How does a small helical protein grip a surface made largely of strands and loops? This site mixed tyrosine rings, which suit nonpolar partners, with polar side chains and exposed backbone, which need hydrogen bonds to replace the water a binder pushes aside. The target was the ABC-type transport auxiliary lipoprotein component domain-containing protein from Vibrio, possibly just one domain of it.

Target sequence: MKKWLVFSLVALAGCSATPPASQLYVLPAPEATVRAPQTAPILVVRPVELAPYLDSAGLVYRTSDTQVIQTRQNLWAQNLSAQLTQRLVADLRSKQSQYWPVQLNPVMTSRGQPMLLVRVEQFNGSYTGNADISGEWTLVDAEGQIQQTQAFRHSVPLDSGGYPALVEALAQGFQQVTSQIAQTL

Starting minibinder, 67 residues: MSSEERERERAELLRRAAELAREAARRGDPRLAGRVEMLLEVLRDGADDDEAYEAVARRLRELARRR

Folding the sequences together gives this model.
Amino acid sequence: MKKWLVFSLVALAGCSATPPASQLYVLPAPEATVRAPQTAPILVVRPVELAPYLDSAGLVYRTSDTQVIQTRQNLWAQNLSAQLTQRLVADLRSKQSQYWPVQLNPVMTSRGQPMLLVRVEQFNGSYTGNADISGEWTLVDAEGQIQQTQAFRHSVPLDSGGYPALVEALAQGFQQVTSQIAQTL
Amino acid sequence: MSSEERERERAELLRRAAELAREAARRGDPRLAGRVEMLLEVLRDGADDDEAYEAVARRLRELARRR
Repeated sequence: MKKWLVFSLVALAGCSATPPASQLYVLPAPEATVRAPQTAPILVVRPVELAPYLDSAGLVYRTSDTQVIQTRQNLWAQNLSAQLTQRLVADLRSKQSQYWPVQLNPVMTSRGQPMLLVRVEQFNGSYTGNADISGEWTLVDAEGQIQQTQAFRHSVPLDSGGYPALVEALAQGFQQVTSQIAQTL
Repeated sequence: MSSEERERERAELLRRAAELAREAARRGDPRLAGRVEMLLEVLRDGADDDEAYEAVARRLRELARRR
């Protein structure tokens, strides 16, 4: 009656050869709420800068105080800087009325317009059980002078496992960044 | 270390991590359960770099010793 468990040995010999399919993630789309005054001055929003280790297809997870990994099977479906830039513009349009934010585009020059620069230094899950979002933003006036520079740092607890929960927590953390910017502008 | 021995050690760590996550959930500690489950998924995703694997495995062992 070896039926049996010879079946399990045979099955195991073949089963682990196929790699799992990659999972693709996007940050939730920003709401398109437009109530901006038509007379609000333009604010040019430059592409969000990422620390080099964040500029990858894989989601990033911090495994120690000095080590990260970029995942191989859990990937951003769209370039992360592009996603954050789109979300930043949309959130600022809905959360404040001092400026009308526009994304920098190839036919536009930022000369003579105030400019918003955002650098993201952390955007990762962590072995500590949080999603960490940190960086700095700078407001530059139309003459090229720095008007304001502020750091941001948010930790969002992960109450469930998995990369979908991590993506939601990262999105929530960036929402806190855009709220801070909107309140300060 | 042989490929079979390494595979057995990894399988045992995954089993113990799954048990720890279930125990944490039963005790009403969703933060611990979530941390263990996330580390387990990271381990499954990124297992071919021995240093990255060991960093995650170390965190799982630390959580297993908690108390």

Every structure and binding effect here was computed, not measured. Each candidate was compared with the template, the best design up to that point.

## Candidate 1: Leu39 to Val

Leu39, in the binder's second helix, lay against the target's Tyr61 and Tyr127. Think of its change to Val as a large predicted downgrade to binding. The candidate had no reliable docked position, so we left the template alone. Perhaps valine was too short to reach both rings.

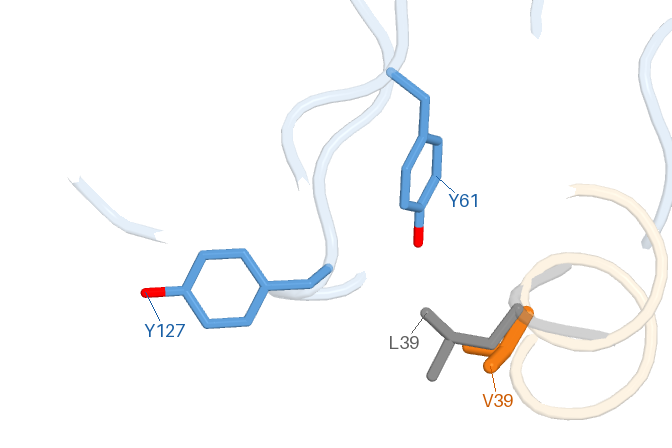
Leu39 to Val near target Tyr61 and Tyr127, with the old side chain gray, the new one orange and target residues blue. Dashes in these pictures mark polar contacts in a single prediction; a bond that most other predictions lack is treated as absent in the text.

## Candidate 2: Arg31 to Lys

On the same helix, Arg31 hydrogen-bonded to the backbone of target Gly129 and rested against Pro157. What Lys produced was weaker predicted binding. Again the placement was uncertain. Lysine kept the charge, which suggested that arginine's flat, hydrogen-bonding tip mattered.

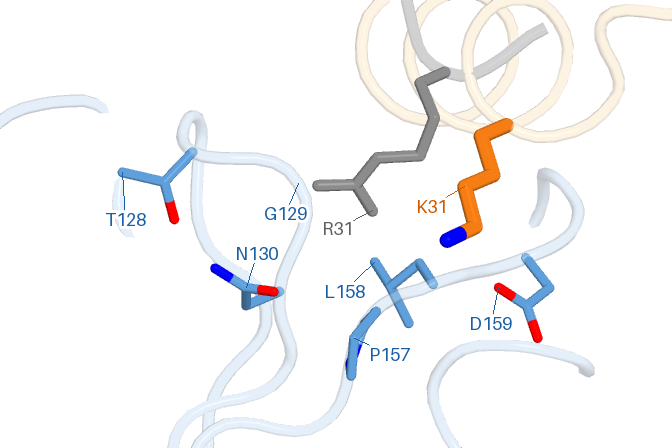
Arg31 to Lys near target Gly129, Pro157 and Leu158.

## Candidate 3: Glu41 to Asp

Glu41, also in the second helix, leaned on target Tyr163. For the Asp variant, predicted affinity held steady. Aspartate retained that contact and added a hydrogen bond to the Gly162 backbone, apparently without net benefit, so the template stayed.

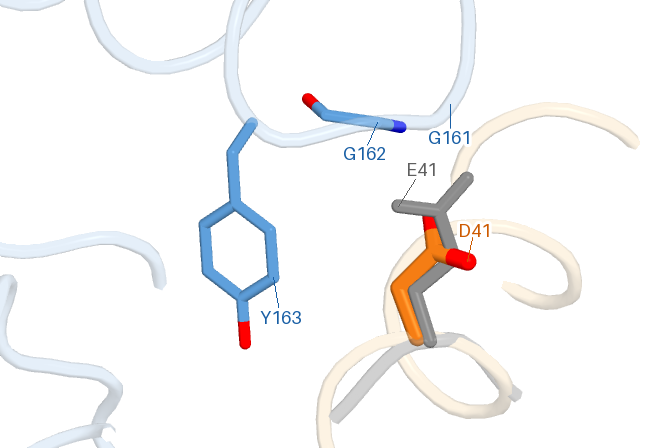
Glu41 to Asp beside target Gly162 and Tyr163.

## Candidate 4: Gly34 to Ile

Gly34, in the second helix, only grazed the target's loop at Ser160 and Gly161. Changing it to Ile improved predicted binding greatly, and this became the template.

Isoleucine settled against Ser160. The binder's Met38 gained contact with Leu158 and Gly161, and its Arg31 bonded to the Leu158 backbone. Elsewhere, binder Asp48 lost its salt bridge to Arg72, and Val56 left Thr63. The likely gain came from filling a gap, perhaps also from replacing a flexible glycine within a helix.

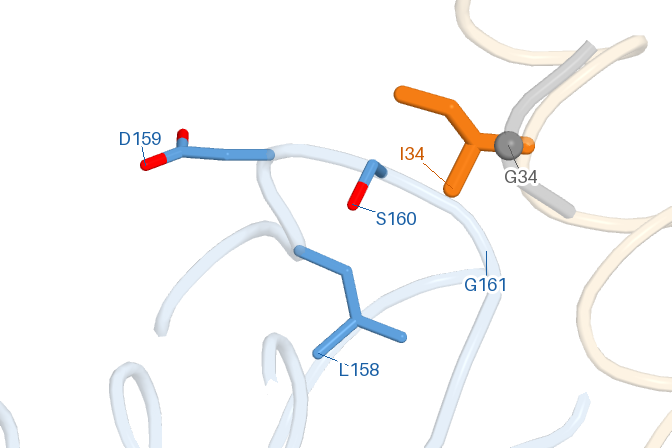
Gly34 to Ile beside target Leu158, Ser160 and Gly161.

## Candidate 5: Leu63 to Met

The binder's Leu63, in its third helix, made no lasting contact with the target. Think of Met here as an upgrade to predicted binding, and one we carried forward. Methionine made no lasting contact either, so the interface did not explain the gain.

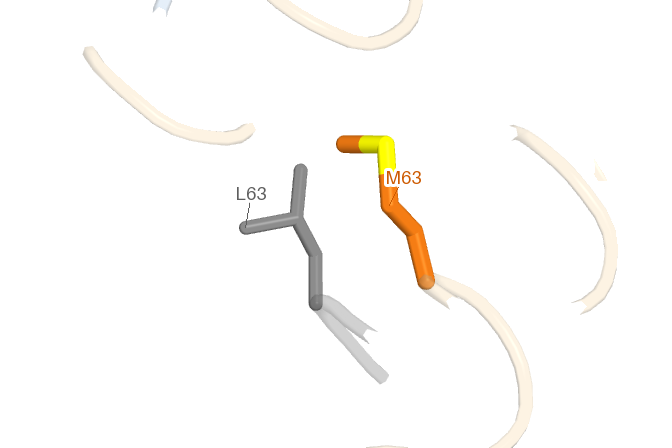
Leu63 to Met, with no target residue close enough to draw.

## Candidate 6: Arg59 to Ala

From the third helix, Arg59 hydrogen-bonded to the backbone of target Thr63 and lay against Tyr127. What Ala produced was weaker computed binding, and we kept arginine. Alanine merely brushed Thr63, although binder Ala55 gained contact there. The lost hydrogen bond and ring contact may have mattered in this template.

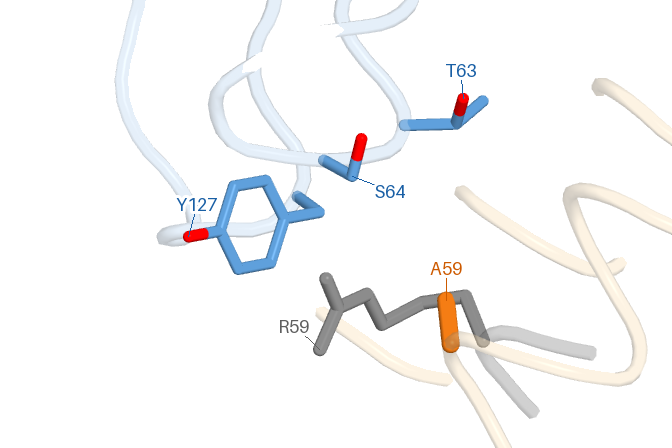
Arg59 to Ala near target Thr63 and Tyr127.

## Candidate 7: Asp49 to Thr

Asp49, in the loop between the binder's second and third helices, lay against target Arg72 and formed a salt bridge with it. For the Thr variant, predicted affinity declined sharply. Threonine hardly reached Arg72, and the missing negative charge was the likely cause.

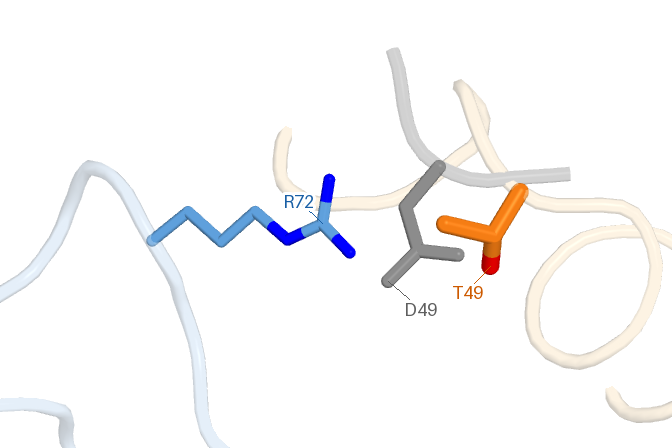
Asp49 to Thr near target Arg72.

## Candidate 8: Asp49 to Val

The template still paired Asp49 with target Arg72. Changing it to Val impaired modelled binding severely. Valine held no stable contact with the target. Neither a polar nor a nonpolar neutral residue had substituted, which supported a role for the charge.

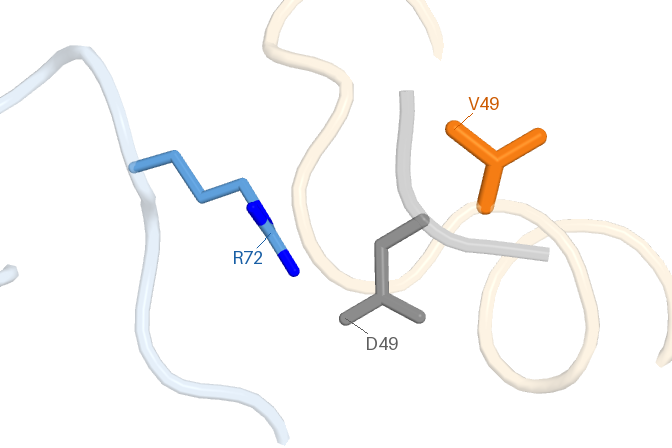
Asp49 to Val near target Arg72.

## Candidate 9: Gly46 to Val

Gly46, at the end of the second helix, had no persistent partner on the target. Think of Val as a predicted upgrade to binding, which gave us a new template.

Valine only skimmed the target's Ile69, Gln70 and Arg72. However, binder Ala52 now met Ile69 and Leu39 regained Tyr127, while Glu41 and Asp49 loosened their packing against Tyr163 and Arg72, respectively. A small resettling of the binder may have brought the benefit.

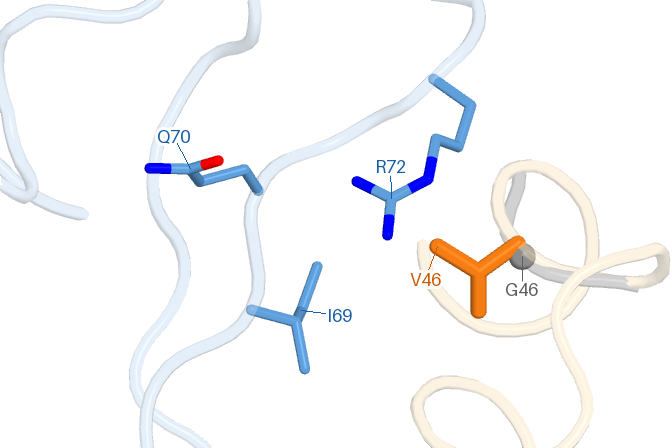
Gly46 to Val near target Ile69, Gln70 and Arg72.

## Candidate 10: Glu37 to Ser

Glu37, in the second helix, made only glancing contact with target Gly161. What Ser produced was essentially unaltered predicted binding, so the template stood. Serine was just as peripheral, suggesting that this position needed neither length nor charge.

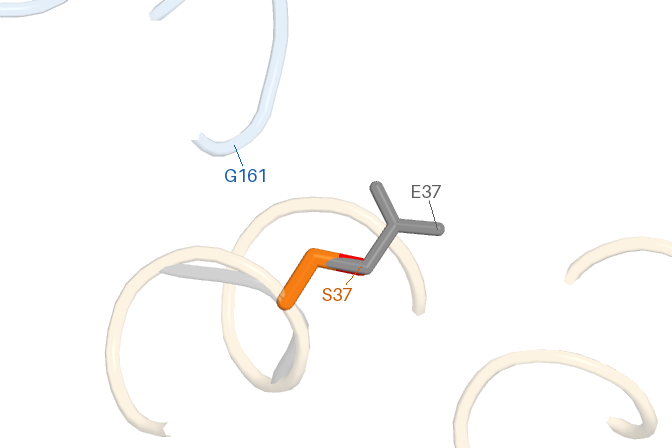
Glu37 to Ser near target Gly161.

## Candidate 11: Glu41 to Asp

In this template, Glu41 scarcely met the target's Gly162 and Tyr163. For the Asp variant, computed affinity held steady, and we kept glutamate. Aspartate hydrogen-bonded to the Gly162 backbone and, through its own backbone, to Tyr163. Such bonds may simply have replaced bonds to water.

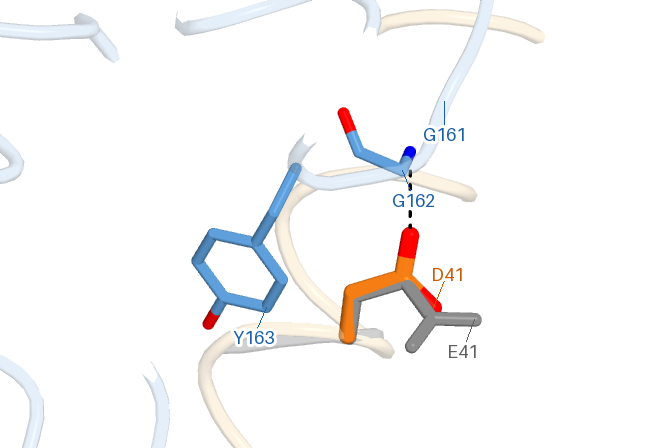
Glu41 to Asp beside target Gly162 and Tyr163.

## Candidate 12: Ala55 to Leu

Ala55, in the third helix, sat just within reach of the target's Thr63, Gln67 and Ile69. Changing it to Leu made no real difference to predicted binding and was not adopted. Leucine nestled against Gln67 and Ile69, so there was evidently room for bulk but little reward.

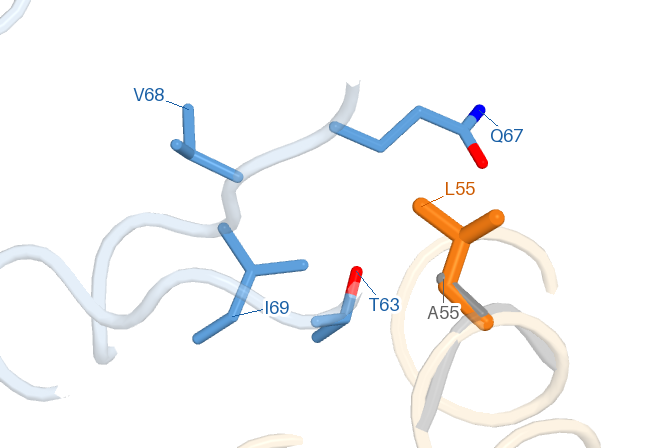
Ala55 to Leu near target Thr63, Gln67 and Ile69.

## Candidate 13: Asp48 to Arg

Asp48, in the binder's loop, no longer had a regular partner on the target. Think of Arg as a neutral change for predicted binding, leaving the template as it was. Arginine found no partner either, which probably explained why a charge reversal was tolerated right beside Asp49.

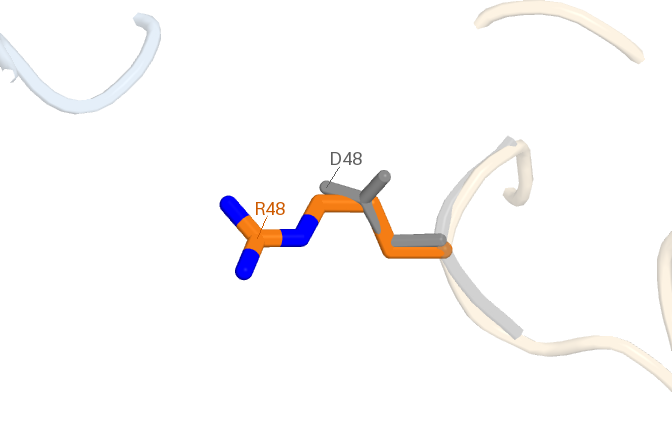
Asp48 to Arg, with no target residue close enough to draw.

## Candidate 14: Val42 to Ile

Val42, in the second helix, rested on the target's strand residues Tyr61 and Ile69. What Ile produced was about the same modelled binding, so valine stayed. Isoleucine kept those contacts and reached Tyr163, as did binder Glu41, but Leu39 lost Tyr127. Gains and losses may have cancelled.

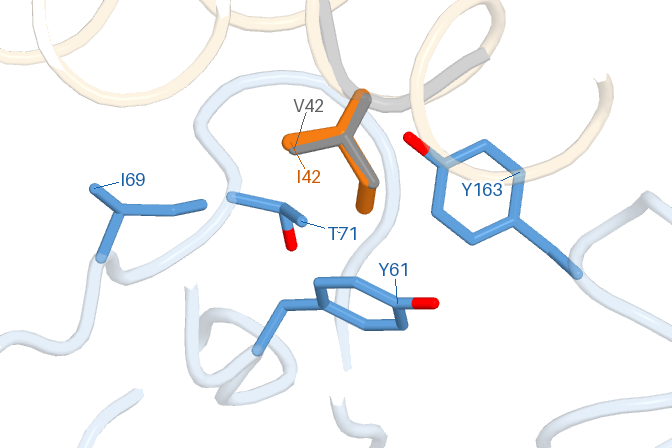
Val42 to Ile among target Tyr61, Ile69 and Tyr163.

## Candidate 15: Arg59 to Ala

Arg59 still engaged the target's Thr63 backbone and Tyr127 ring, now in a template carrying Val46. For the Ala variant, predicted affinity held steady this time, and the template was retained. Alanine sat against Thr63, and binder Ala55 met Gln67. That closer fit may have offset the loss of arginine.

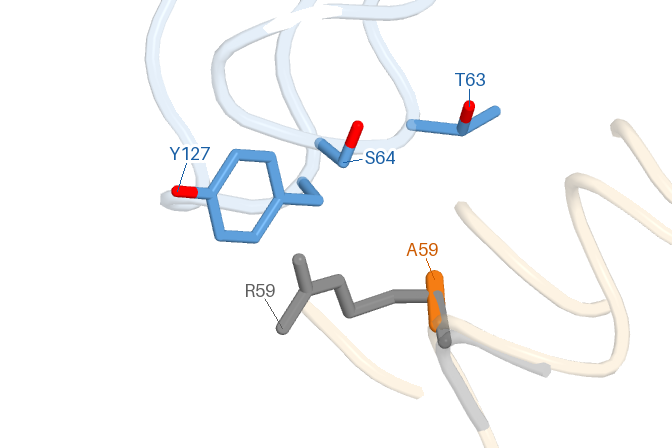
Arg59 to Ala near target Thr63 and Tyr127.

## Candidate 16: Asp45 to Asn

Asp45, late in the second helix, nestled against the target's Thr71, Arg72 and Gln73. It hydrogen-bonded to the backbone of Arg72, Gln73 and Asn74, and to the Asn74 side chain. Changing it to Asn impaired predicted binding severely.

Asparagine kept only the bond to the Asn74 side chain, and binder Met38 and Leu39 lost Leu158 and Tyr127, respectively. The loop's backbone NH groups probably needed a charged acceptor, and asparagine traded one accepting oxygen for a donor. Aspartate stayed.

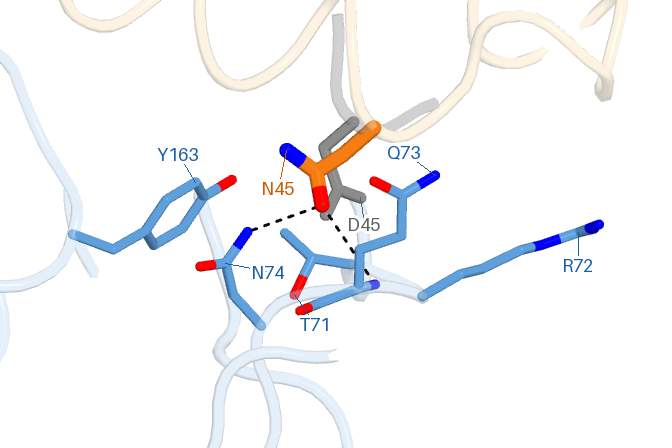
Asp45 to Asn beside target Thr71, Arg72, Gln73 and Asn74.

## Candidate 17: Arg59 to His

The template's Arg59 spanned the target's Thr63 backbone and Tyr127. Think of His as a downgrade to predicted binding. Histidine kept the ring contact but lost the hydrogen bond, and despite gains elsewhere, binder Leu39 and Ala52 lost Tyr127 and Ile69, respectively. Since alanine had been tolerated in this template, the missing bond alone was no explanation. Perhaps the rigid ring prevented the closer fit that alanine allowed.

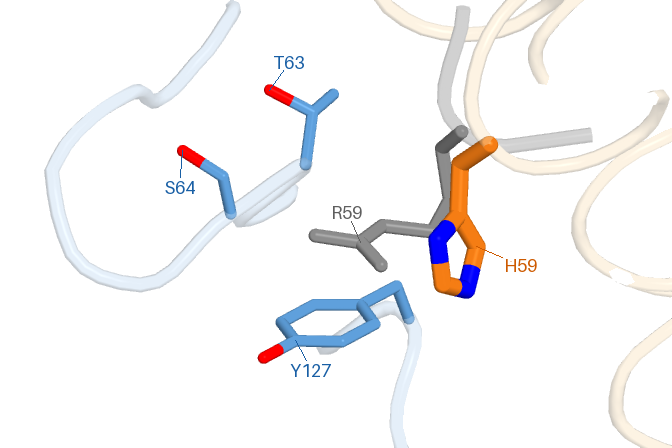
Arg59 to His near target Thr63 and Tyr127.

## What the target wanted

The best design was candidate 9, combining Gly34 to Ile, Leu63 to Met and Gly46 to Val. Its interface was confidently modelled, and its predicted binding was far better than the starting design's.

Final sequence: MSSEERERERAELLRRAAELAREAARRGDPRLAIRVEMLLEVLRDVADDDEAYEAVARRLREMARRR

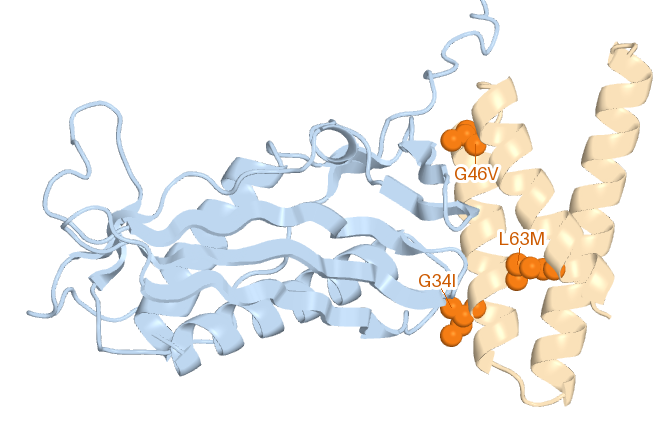
The final complex, with the target pale blue, the binder pale orange and side chains that differ from the start as orange spheres.

The predictions favored a nonpolar face on the binder's second helix: Ile34 against the target's Ser160 loop, Leu39 against Tyr61 and Tyr127, and Val or Ile at 42 over Tyr61 and Ile69. Met38 and Arg35 also made extensive contact but were never varied. Val46 and Met63 were preferred for less direct reasons.

Around that face, the predictions favored specific polar partners: Asp45 for the backbone from Arg72 to Asn74, Asp49 for the Arg72 side chain, and Arg31 for the backbone of Gly129 and Leu158. Arg59 was the safest choice opposite Thr63 and Tyr127, though its value depended on the template. Binder positions 37, 41, 48 and 55 tolerated the changes tried.

They argued against neutralizing Asp45 or Asp49, shortening Leu39, or putting lysine at 31 or histidine at 59. Even a chemically similar replacement could be costly, and an added contact did not by itself mean tighter predicted binding.